Biochemist: The target is a DUF4926 domain-containing protein from Bacteroidota: MKDETIKILDIVALLKDLPNEKLLRGQIGTVVERYSDTDFEVEFSDNNGKTIFMLTLNTGDIMLLHNELVSA

The starting antibody Fv, numbered sequentially along each chain (H: and L:, with target residues unprefixed), is: VH: EVQLVESGGDLVKPGGSLKLSCAASGFTFSEYAMSWVRQTPDKRLEWVATITRMGSITYYPDTVKGRFTISRDNAKNTLYLQMSSLKSEDTAMYYCTRHLGEKAPSDRVLGYWGQGTSVTVSS VL: NIMMTQSPSSLAVSAGEKVTMNCKSSQSLSLDLYGKNALAWYQQKPGQSPKLLIYWASTRYSGVPDRFTGSGSGTDFTLTISSVQTEDLAVYYCHQAYTVPPTTFGGGTKLEIK

Modelled complex:
Amino acid sequence: MKDETIKILDIVALLKDLPNEKLLRGQIGTVVERYSDTDFEVEFSDNNGKTIFMLTLNTGDIMLLHNELVSA
Amino acid sequence: EVQLVESGGDLVKPGGSLKLSCAASGFTFSEYAMSWVRQTPDKRLEWVATITRMGSITYYPDTVKGRFTISRDNAKNTLYLQMSSLKSEDTAMYYCTRHLGEKAPSDRVLGYWGQGTSVTVSS
Amino acid sequence: NIMMTQSPSSLAVSAGEKVTMNCKSSQSLSLDLYGKNALAWYQQKPGQSPKLLIYWASTRYSGVPDRFTGSGSGTDFTLTISSVQTEDLAVYYCHQAYTVPPTTFGGGTKLEIK
Repeated sequence: MKDETIKILDIVALLKDLPNEKLLRGQIGTVVERYSDTDFEVEFSDNNGKTIFMLTLNTGDIMLLHNELVSA
Repeated sequence: EVQLVESGGDLVKPGGSLKLSCAASGFTFSEYAMSWVRQTPDKRLEWVATITRMGSITYYPDTVKGRFTISRDNAKNTLYLQMSSLKSEDTAMYYCTRHLGEKAPSDRVLGYWGQGTSVTVSS
Repeated sequence: NIMMTQSPSSLAVSAGEKVTMNCKSSQSLSLDLYGKNALAWYQQKPGQSPKLLIYWASTRYSGVPDRFTGSGSGTDFTLTISSVQTEDLAVYYCHQAYTVPPTTFGGGTKLEIK
């Protein structure tokens, strides 16, 4: 099993809509800062890679994304 | 008590280079994001660079991107700004700043400021 | 980039008077996730570095006298000094901490005491 601990530079998915911030469930972000085991700064970028917005999100608001298949 | 002491400001010619330093004390340096902010002769404040707690990520405005590099040495409690290709519009007082801490939005607030170091770029 | 406009650029009042100065942003600074506005105020006395007065639009930083009050939301923000003291002679800057990059400052309001 891959380690589920979220680290700096991990890729995460937003788990809820934030309509005033113009972000949707499933929006992909990059962890840019760790404040605690549960709170992280997440950078969201536009289609050109320019930073749109940064938010502090907790582990309940995000899902760690994996790009590699896990072993059984 | 939080203290931030900048040094390395000087008179330089256009196209020159300088490296600024900021000695930090009175807090756990590695727990805080840091920024450089400059004040131009007309007293306007301009953000120059930000670095994350561990130095993994840096941010710059377009006005200095590619010419300035912010870095930190957490073992020495020191923040740096390497400046190259200096222009007359880079003339300013350069302040070392510590973010307030905690999580956003307060971790984007500049809670502590040093006394500044003066940079003059003149032919 | 978020433009920050302060008004007036300068003013002069007598000690004990109430002072109001304004800061307007070109877009909303509201962070609804936190219920906060990403707006700070700094005070710079003559010959000194800026220092933090107010963050989250209305939260006074530790040690700041309660005569300083920040208010407003969205795009319109106000710093009020309820009874100006002679030591309040300074330039006051607003600062949007909504975006990095870039984070931006207003042009300042210079307060003089008659």

Structural biologist: Every structure here, and every verdict on binding, is computed rather than measured.

Biochemist: Take A to Y at position H:104, D to E at H:107, L to A at L:33 and Y to E at L:34. The originals hydrogen-bond to T56, Y35, E21 and T56, respectively. Would this design be preferred?

Structural biologist: No, the parent sequence is predicted to bind better. No reliable pose emerges, so the cause is unclear.

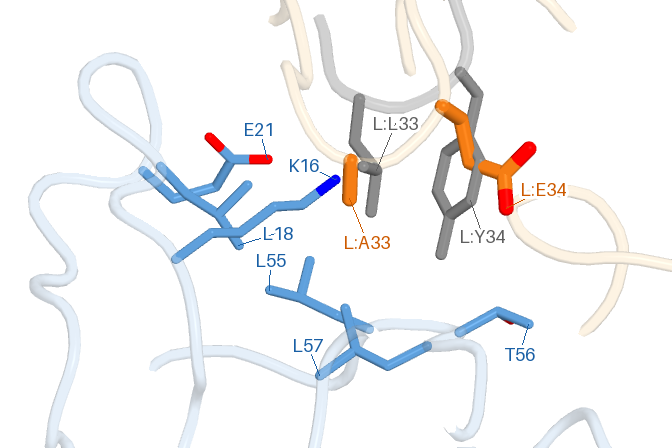
L to A at L:33 and Y to E at L:34 near E21, L55 and T56, with old side chains gray, new ones orange and target residues blue. Throughout, dashed lines are the polar contacts of just the one model drawn; some don't hold up in repeat predictions, and the text doesn't count them.

Biochemist: Next are S to M at position H:56, R to Y at H:108, L to P at L:33 and Y to F at L:98. H:S56 grazes I8, H:R108 pairs with E41, L:L33 contacts E21 and L55, and L:Y98 meets F53. Is affinity gained or lost?

Structural biologist: Predicted affinity falls. Placement is uncertain, though proline cannot donate a backbone hydrogen bond to E21.

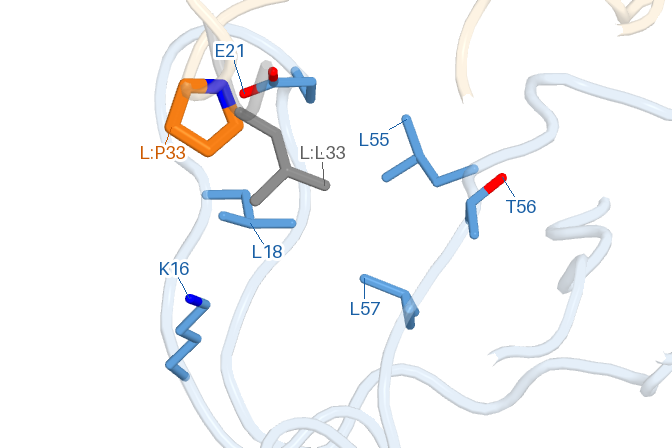
L to P at L:33, overlaid on the parent's pose near E21 and L55.

Biochemist: Should I worry about I to L at position H:57, Y to H at H:59 and Y to N at L:98? H:I57 touches L9 and V32, H:Y59 E43 and M54, and L:Y98 F53.

Structural biologist: No, modelled binding is about unchanged, and the parent stays. V32 and M54 remain covered, and L:T99 picks up F53, perhaps compensating for the lost ring.

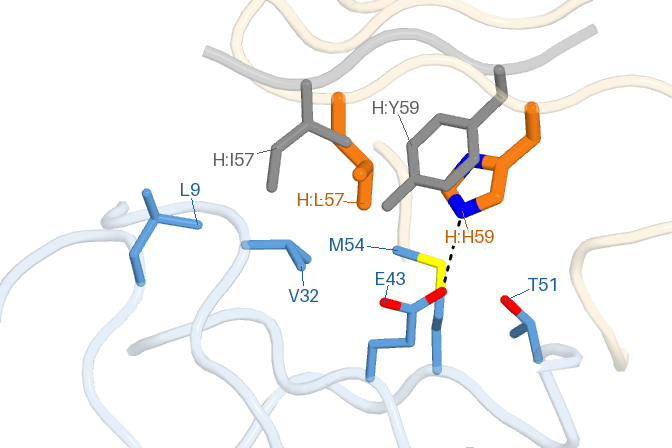
Y to H at H:59 and I to L at H:57, beside V32, E43 and M54.

Biochemist: Consider I to F at position H:57, E to P at H:102, R to F at H:108 and L to I at L:33. The originals contact V32, Y35, E41 and L55, respectively. Which sequence is favored?

Structural biologist: This design is predicted to bind better and becomes the parent sequence. L:I33 nestles against L18 and L57, H:F108 trades the salt bridge for packing on M54, and H:P102's backbone bonds to Y35. Better hydrophobic fit may contribute, as may removing an acid from an acidic neighborhood.

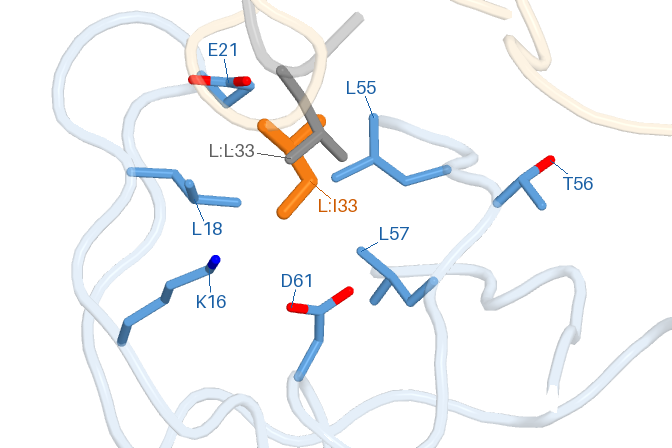
L to I at L:33, near L18 and L57.

Biochemist: What happens with Y to H at position H:59, S to F at L:30 and T to N at L:99? H:Y59 hydrogen-bonds to E43, while L:S30 brushes N20 and L:T99 brushes I52.

Structural biologist: Computed affinity drops sharply. Without a dependable pose, I can't assign blame.

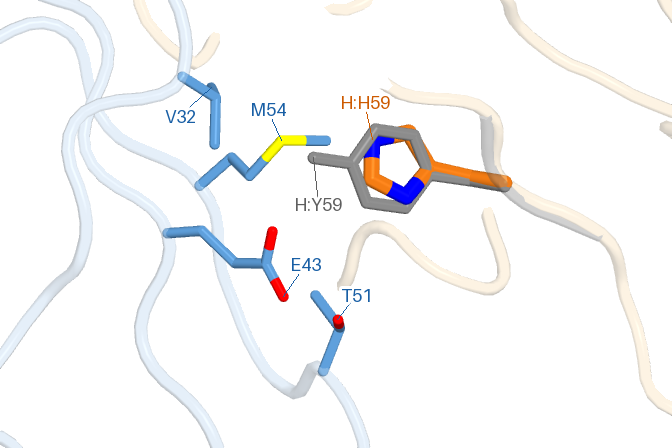
Y to H at H:59, superimposed on the parent's pose near E43 and M54.

Biochemist: Could R to H at position H:53, P to S at H:105 and S to K at H:106 wreck binding? Only H:R53, in CDR-H2, has steady contacts: E33, R34 and Y35.

Structural biologist: Yes, predicted binding is much worse, and no clear pose forms. Shorter, mostly neutral histidine probably cannot replace the E33 salt bridge.

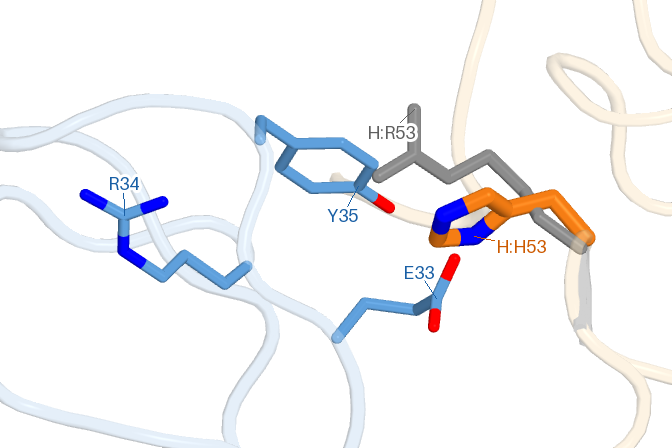
R to H at H:53, laid onto the parent's pose near E33, R34 and Y35.

Biochemist: Would T to N at position H:52, S to F at L:30 and Y to F at L:98 be preferred? H:T52 rests on E33, L:S30 brushes N20, and L:Y98 packs on F53 and bonds to N20's backbone.

Structural biologist: Yes, modelled binding improves, and all three carry forward. H:N52 hydrogen-bonds to E33, L:F30's backbone bonds to N20, and L:F98 lies against N20 and F53. These may outweigh lost contacts, including H:Y59's bond to E43.

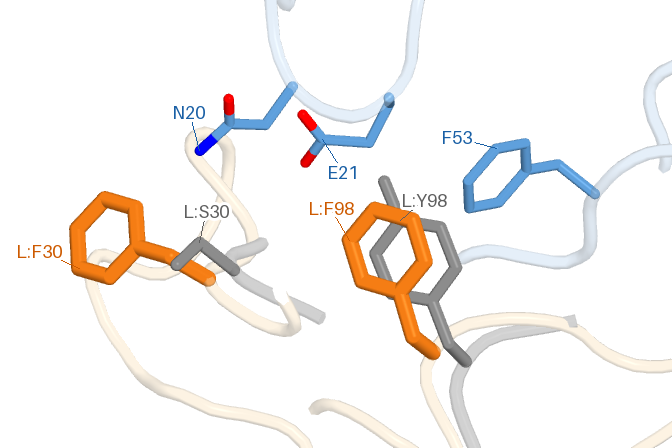
Y to F at L:98 and S to F at L:30, near N20 and F53.

Biochemist: Now take Y to H at position H:59, A to G at H:104 and F to R at H:108. H:Y59 touches M54, and the CDR-H3 pair have no steady partners. Gain or loss?

Structural biologist: A large predicted gain, making this the parent sequence. H:H59 touches T51 and M54, H:G104's backbone bonds to T56, and H:R108 bonds to M54's backbone. Glycine may let the loop settle against that strand, but no edit is isolated.

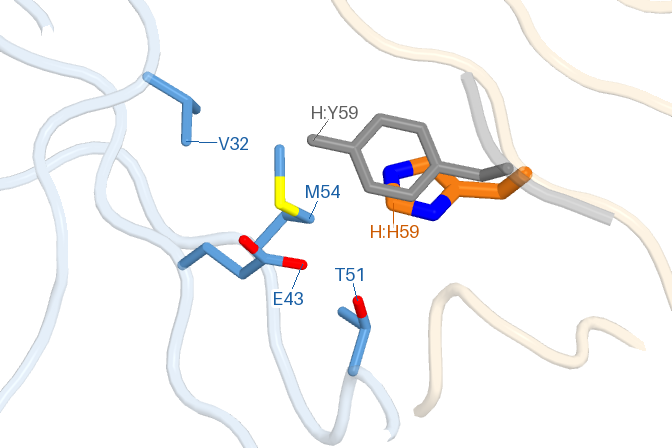
Y to H at H:59, near T51 and M54.

Biochemist: Are R to K at position H:53, R to K at H:108 and Y to L at L:34 risky? The originals bond to the backbone of R34, M54 and T56, respectively.

Structural biologist: Yes, binding is predicted to worsen greatly. Both lysines form salt bridges, but H:K53 loses R34 and Y35, and L:L34 lets go of T56. Charge alone seems insufficient.

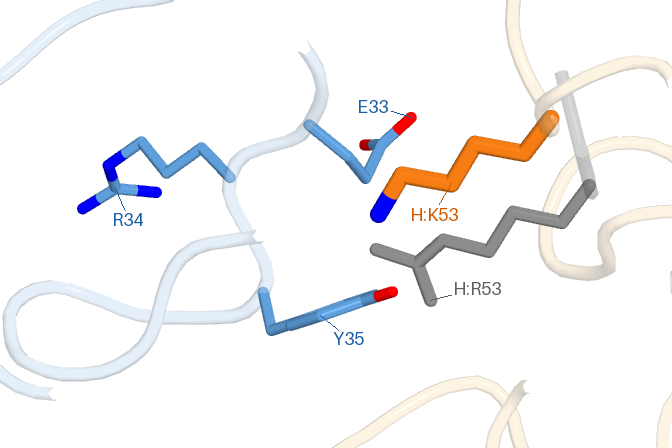
R to K at H:53, beside E33, R34 and Y35.

Biochemist: Would F to H at position H:57, L to I at L:31 and F to Y at L:98 do better? The old residues pack on V32, E21, and N20 and F53, respectively.

Structural biologist: No, the prediction favors the parent. H:H57 keeps V32 and L:Y98 bonds to N20, but L:I31 only skims E21 and L:D32 loses P19. CDR-L1 may fit less snugly.

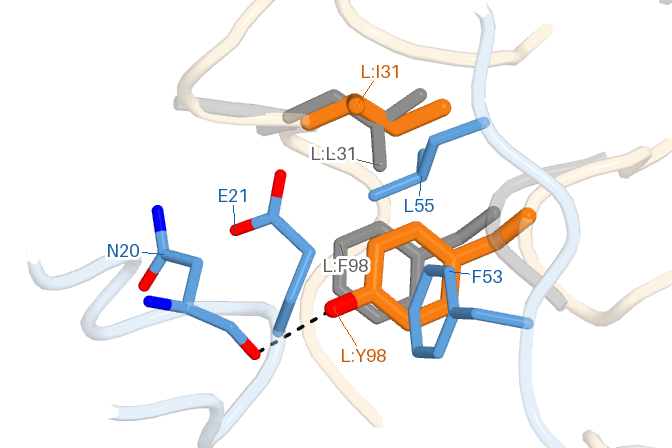
F to Y at L:98 and L to I at L:31, near N20, E21 and F53.

Biochemist: How does affinity respond to H to Y at position H:59, G to P at H:104, V to I at H:109 and Y to H at L:34? H:H59 touches T51 and M54, H:V109 has no steady partner, and the others bond to T56.

Structural biologist: It falls steeply in the model. Both T56 hydrogen bonds vanish, along with T51 packing at H:59 and H:K103's salt bridge to D39. Losing those polar anchors probably matters.

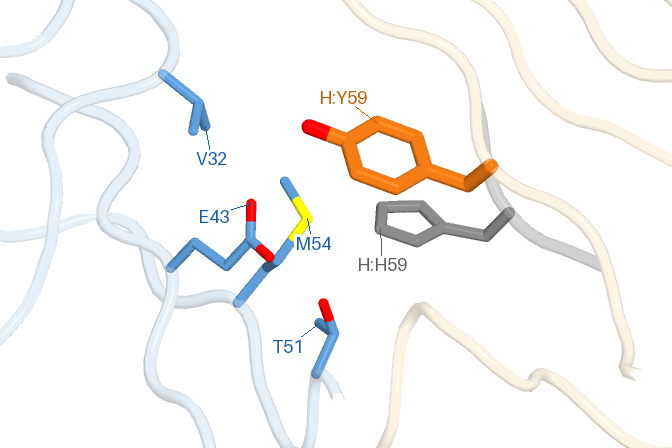
H to Y at H:59, near T51 and M54.

Biochemist: Should K to E at position H:103, G to Y at H:104, D to V at H:107 and D to Y at L:32 concern me? H:K103 pairs with D39, H:G104 bonds to T56, H:D107 sits near E41, and L:D32 contacts L18 through E21.

Structural biologist: Yes, predicted binding is far weaker. The pose shifts, the edited CDR-H3 residues disengage, and L:Y32 loses the bond to N20. D39 plausibly repels the new glutamate.

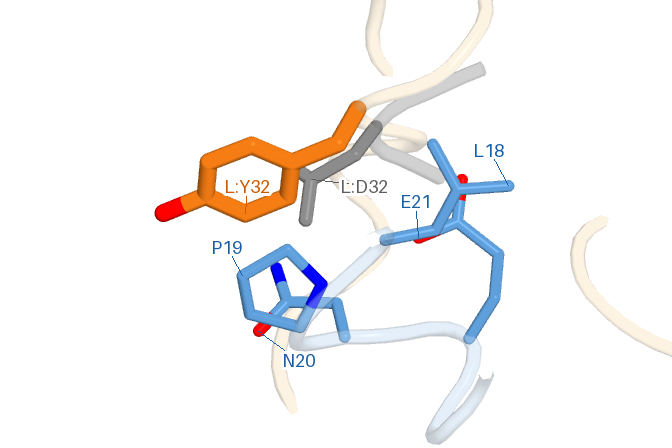
D to Y at L:32, beside L18, P19, N20 and E21.

Biochemist: Would F to E at position H:57, S to I at L:28 and I to T at L:33 be favored? H:F57 covers V32, L:S28 grazes N20, and L:I33 packs on L18 and L57.

Structural biologist: Neither sequence is predicted to bind better, so the parent stays. H:E57 keeps V32 despite nearby E43, and L:T33 touches L55 and adds a bond to E21, possibly offsetting lost packing.

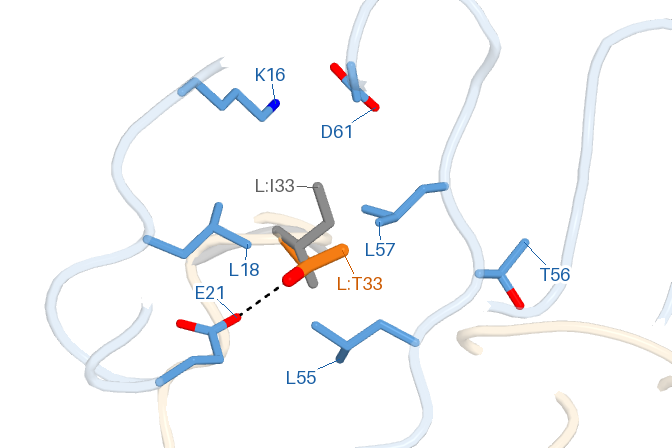
I to T at L:33, near L18, E21, L55 and L57.

Biochemist: What about G to R at position H:104, D to G at L:32 and I to V at L:33? Their present partners include T56, N20 and L57, respectively.

Structural biologist: Computed affinity is much lower. H:R104 loses the T56 bond, L:G32 keeps only its backbone bond to E21, and L:V33 misses L57. Both loops appear to loosen.

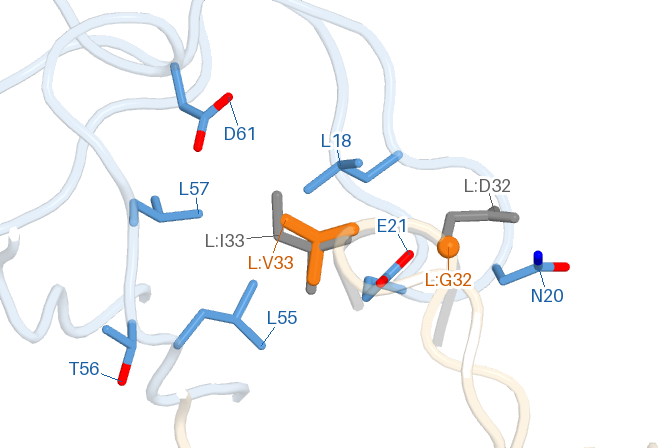
I to V at L:33 and D to G at L:32, near L18, N20 and L57.

Biochemist: Might F to W at position H:57, P to I at H:102, G to R at H:104 and P to S at L:101 hurt? The originals meet V32, Y35 (lightly), T56 and T51, respectively.

Structural biologist: Yes, binding is predicted to worsen. H:W57 adds M54 and a bond to E33, but losing the T56 bond and L:101's packing on T51 may cost more.

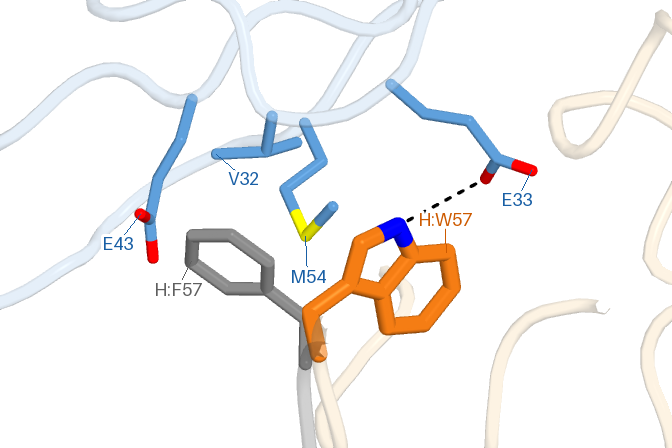
F to W at H:57, near V32, E33 and M54.

Biochemist: Are F to Y at position H:57, F to Y at L:30 and V to K at L:100 preferable? H:F57 covers V32, L:F30's backbone bonds to N20, and L:V100 skims T51 and M54.

Structural biologist: Predicted binding is about equal, and the parent remains. L:Y30 keeps its bond, H:Y57 bonds to E33, and L:K100 pairs with E41. The contacts don't explain why nothing is gained.

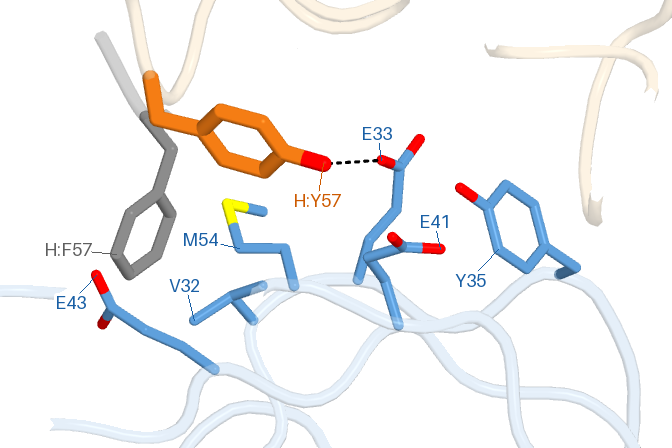
F to Y at H:57, near V32, E33 and M54.

Biochemist: Does affinity rise or fall with F to M at position H:57, D to K at L:32, I to R at L:33 and Y to F at L:34? The originals engage V32, N20, L18 and T56, respectively.

Structural biologist: It is predicted to fall sharply, with no trustworthy pose. Arginine may suit the leucine patch poorly, and phenylalanine lacks the hydroxyl for bonding to T56's backbone.

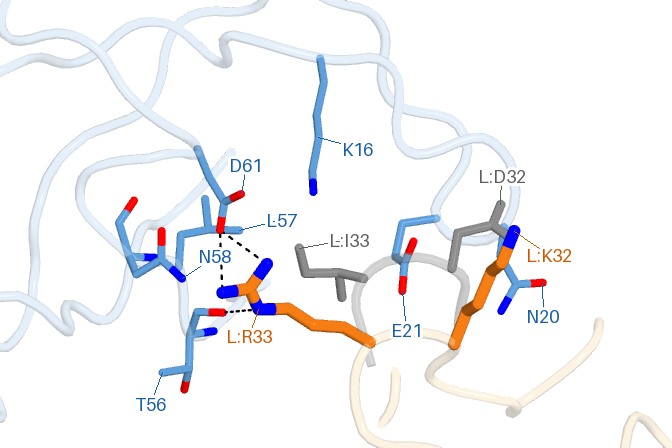
I to R at L:33 and D to K at L:32, near N20, E21 and L57.

Biochemist: Should I worry about P to I at position H:102, K to L at H:103 and L to G at L:31? H:P102 brushes Y35, H:K103 pairs with D39, and L:L31 packs on E21.

Structural biologist: Yes, modelled binding is far worse. Both new heavy-chain residues pack on Y35, but leucine cannot form the D39 salt bridge, and L:G31 hardly reaches E21. Either loss could be responsible.

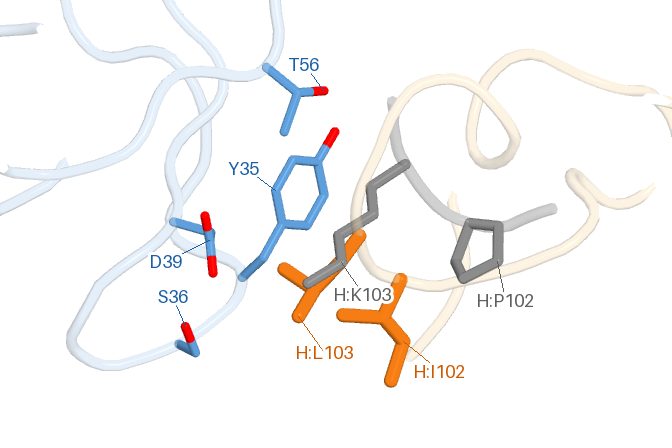
K to L at H:103 and P to I at H:102, near Y35 and D39.

Biochemist: Which design is best overall?

Structural biologist: The eighth, predicted to bind far better than the start, with a confidently modelled interface: VH: EVQLVESGGDLVKPGGSLKLSCAASGFTFSEYAMSWVRQTPDKRLEWVATINRMGSFTHYPDTVKGRFTISRDNAKNTLYLQMSSLKSEDTAMYYCTRHLGPKGPSDRVLGYWGQGTSVTVSS VL: NIMMTQSPSSLAVSAGEKVTMNCKSSQSLFLDIYGKNALAWYQQKPGQSPKLLIYWASTRYSGVPDRFTGSGSGTDFTLTISSVQTEDLAVYYCHQAFTVPPTTFGGGTKLEIK

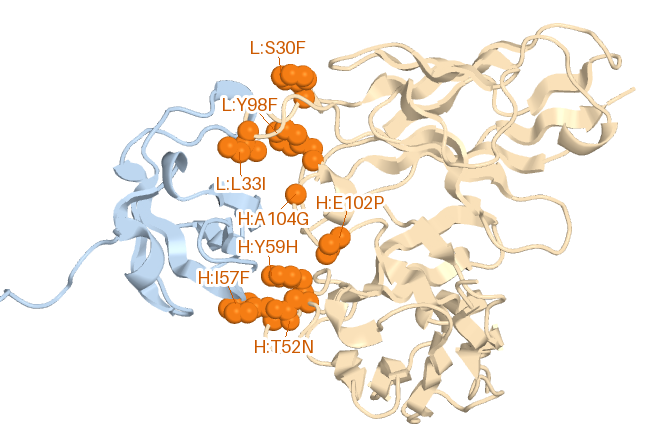
The final complex, with target pale blue, binder pale orange and side chains differing from the start as orange spheres.

Biochemist: What does this target want?

Structural biologist: Edits came in groups, so individual preferences are inferences. The predictions favor positive charges facing the acidic strands: H:R53 at E33, supported by H:N52, and H:K103 at D39. They favor hydrogen bonds along M54 to T56, from H:R108, H:G104 and L:Y34, with H:H59 and L:P101 against T51. Around L18 to E21, they favor L:L31, L:D32 and a branched residue such as isoleucine at L:33, with L:F98 bridging N20 and F53. H:57, over V32, seems tolerant.

Avoid bulk at H:104 and replacements for H:R53, H:K103, L:D32 or L:Y34, since every design with such an edit is predicted to bind worse.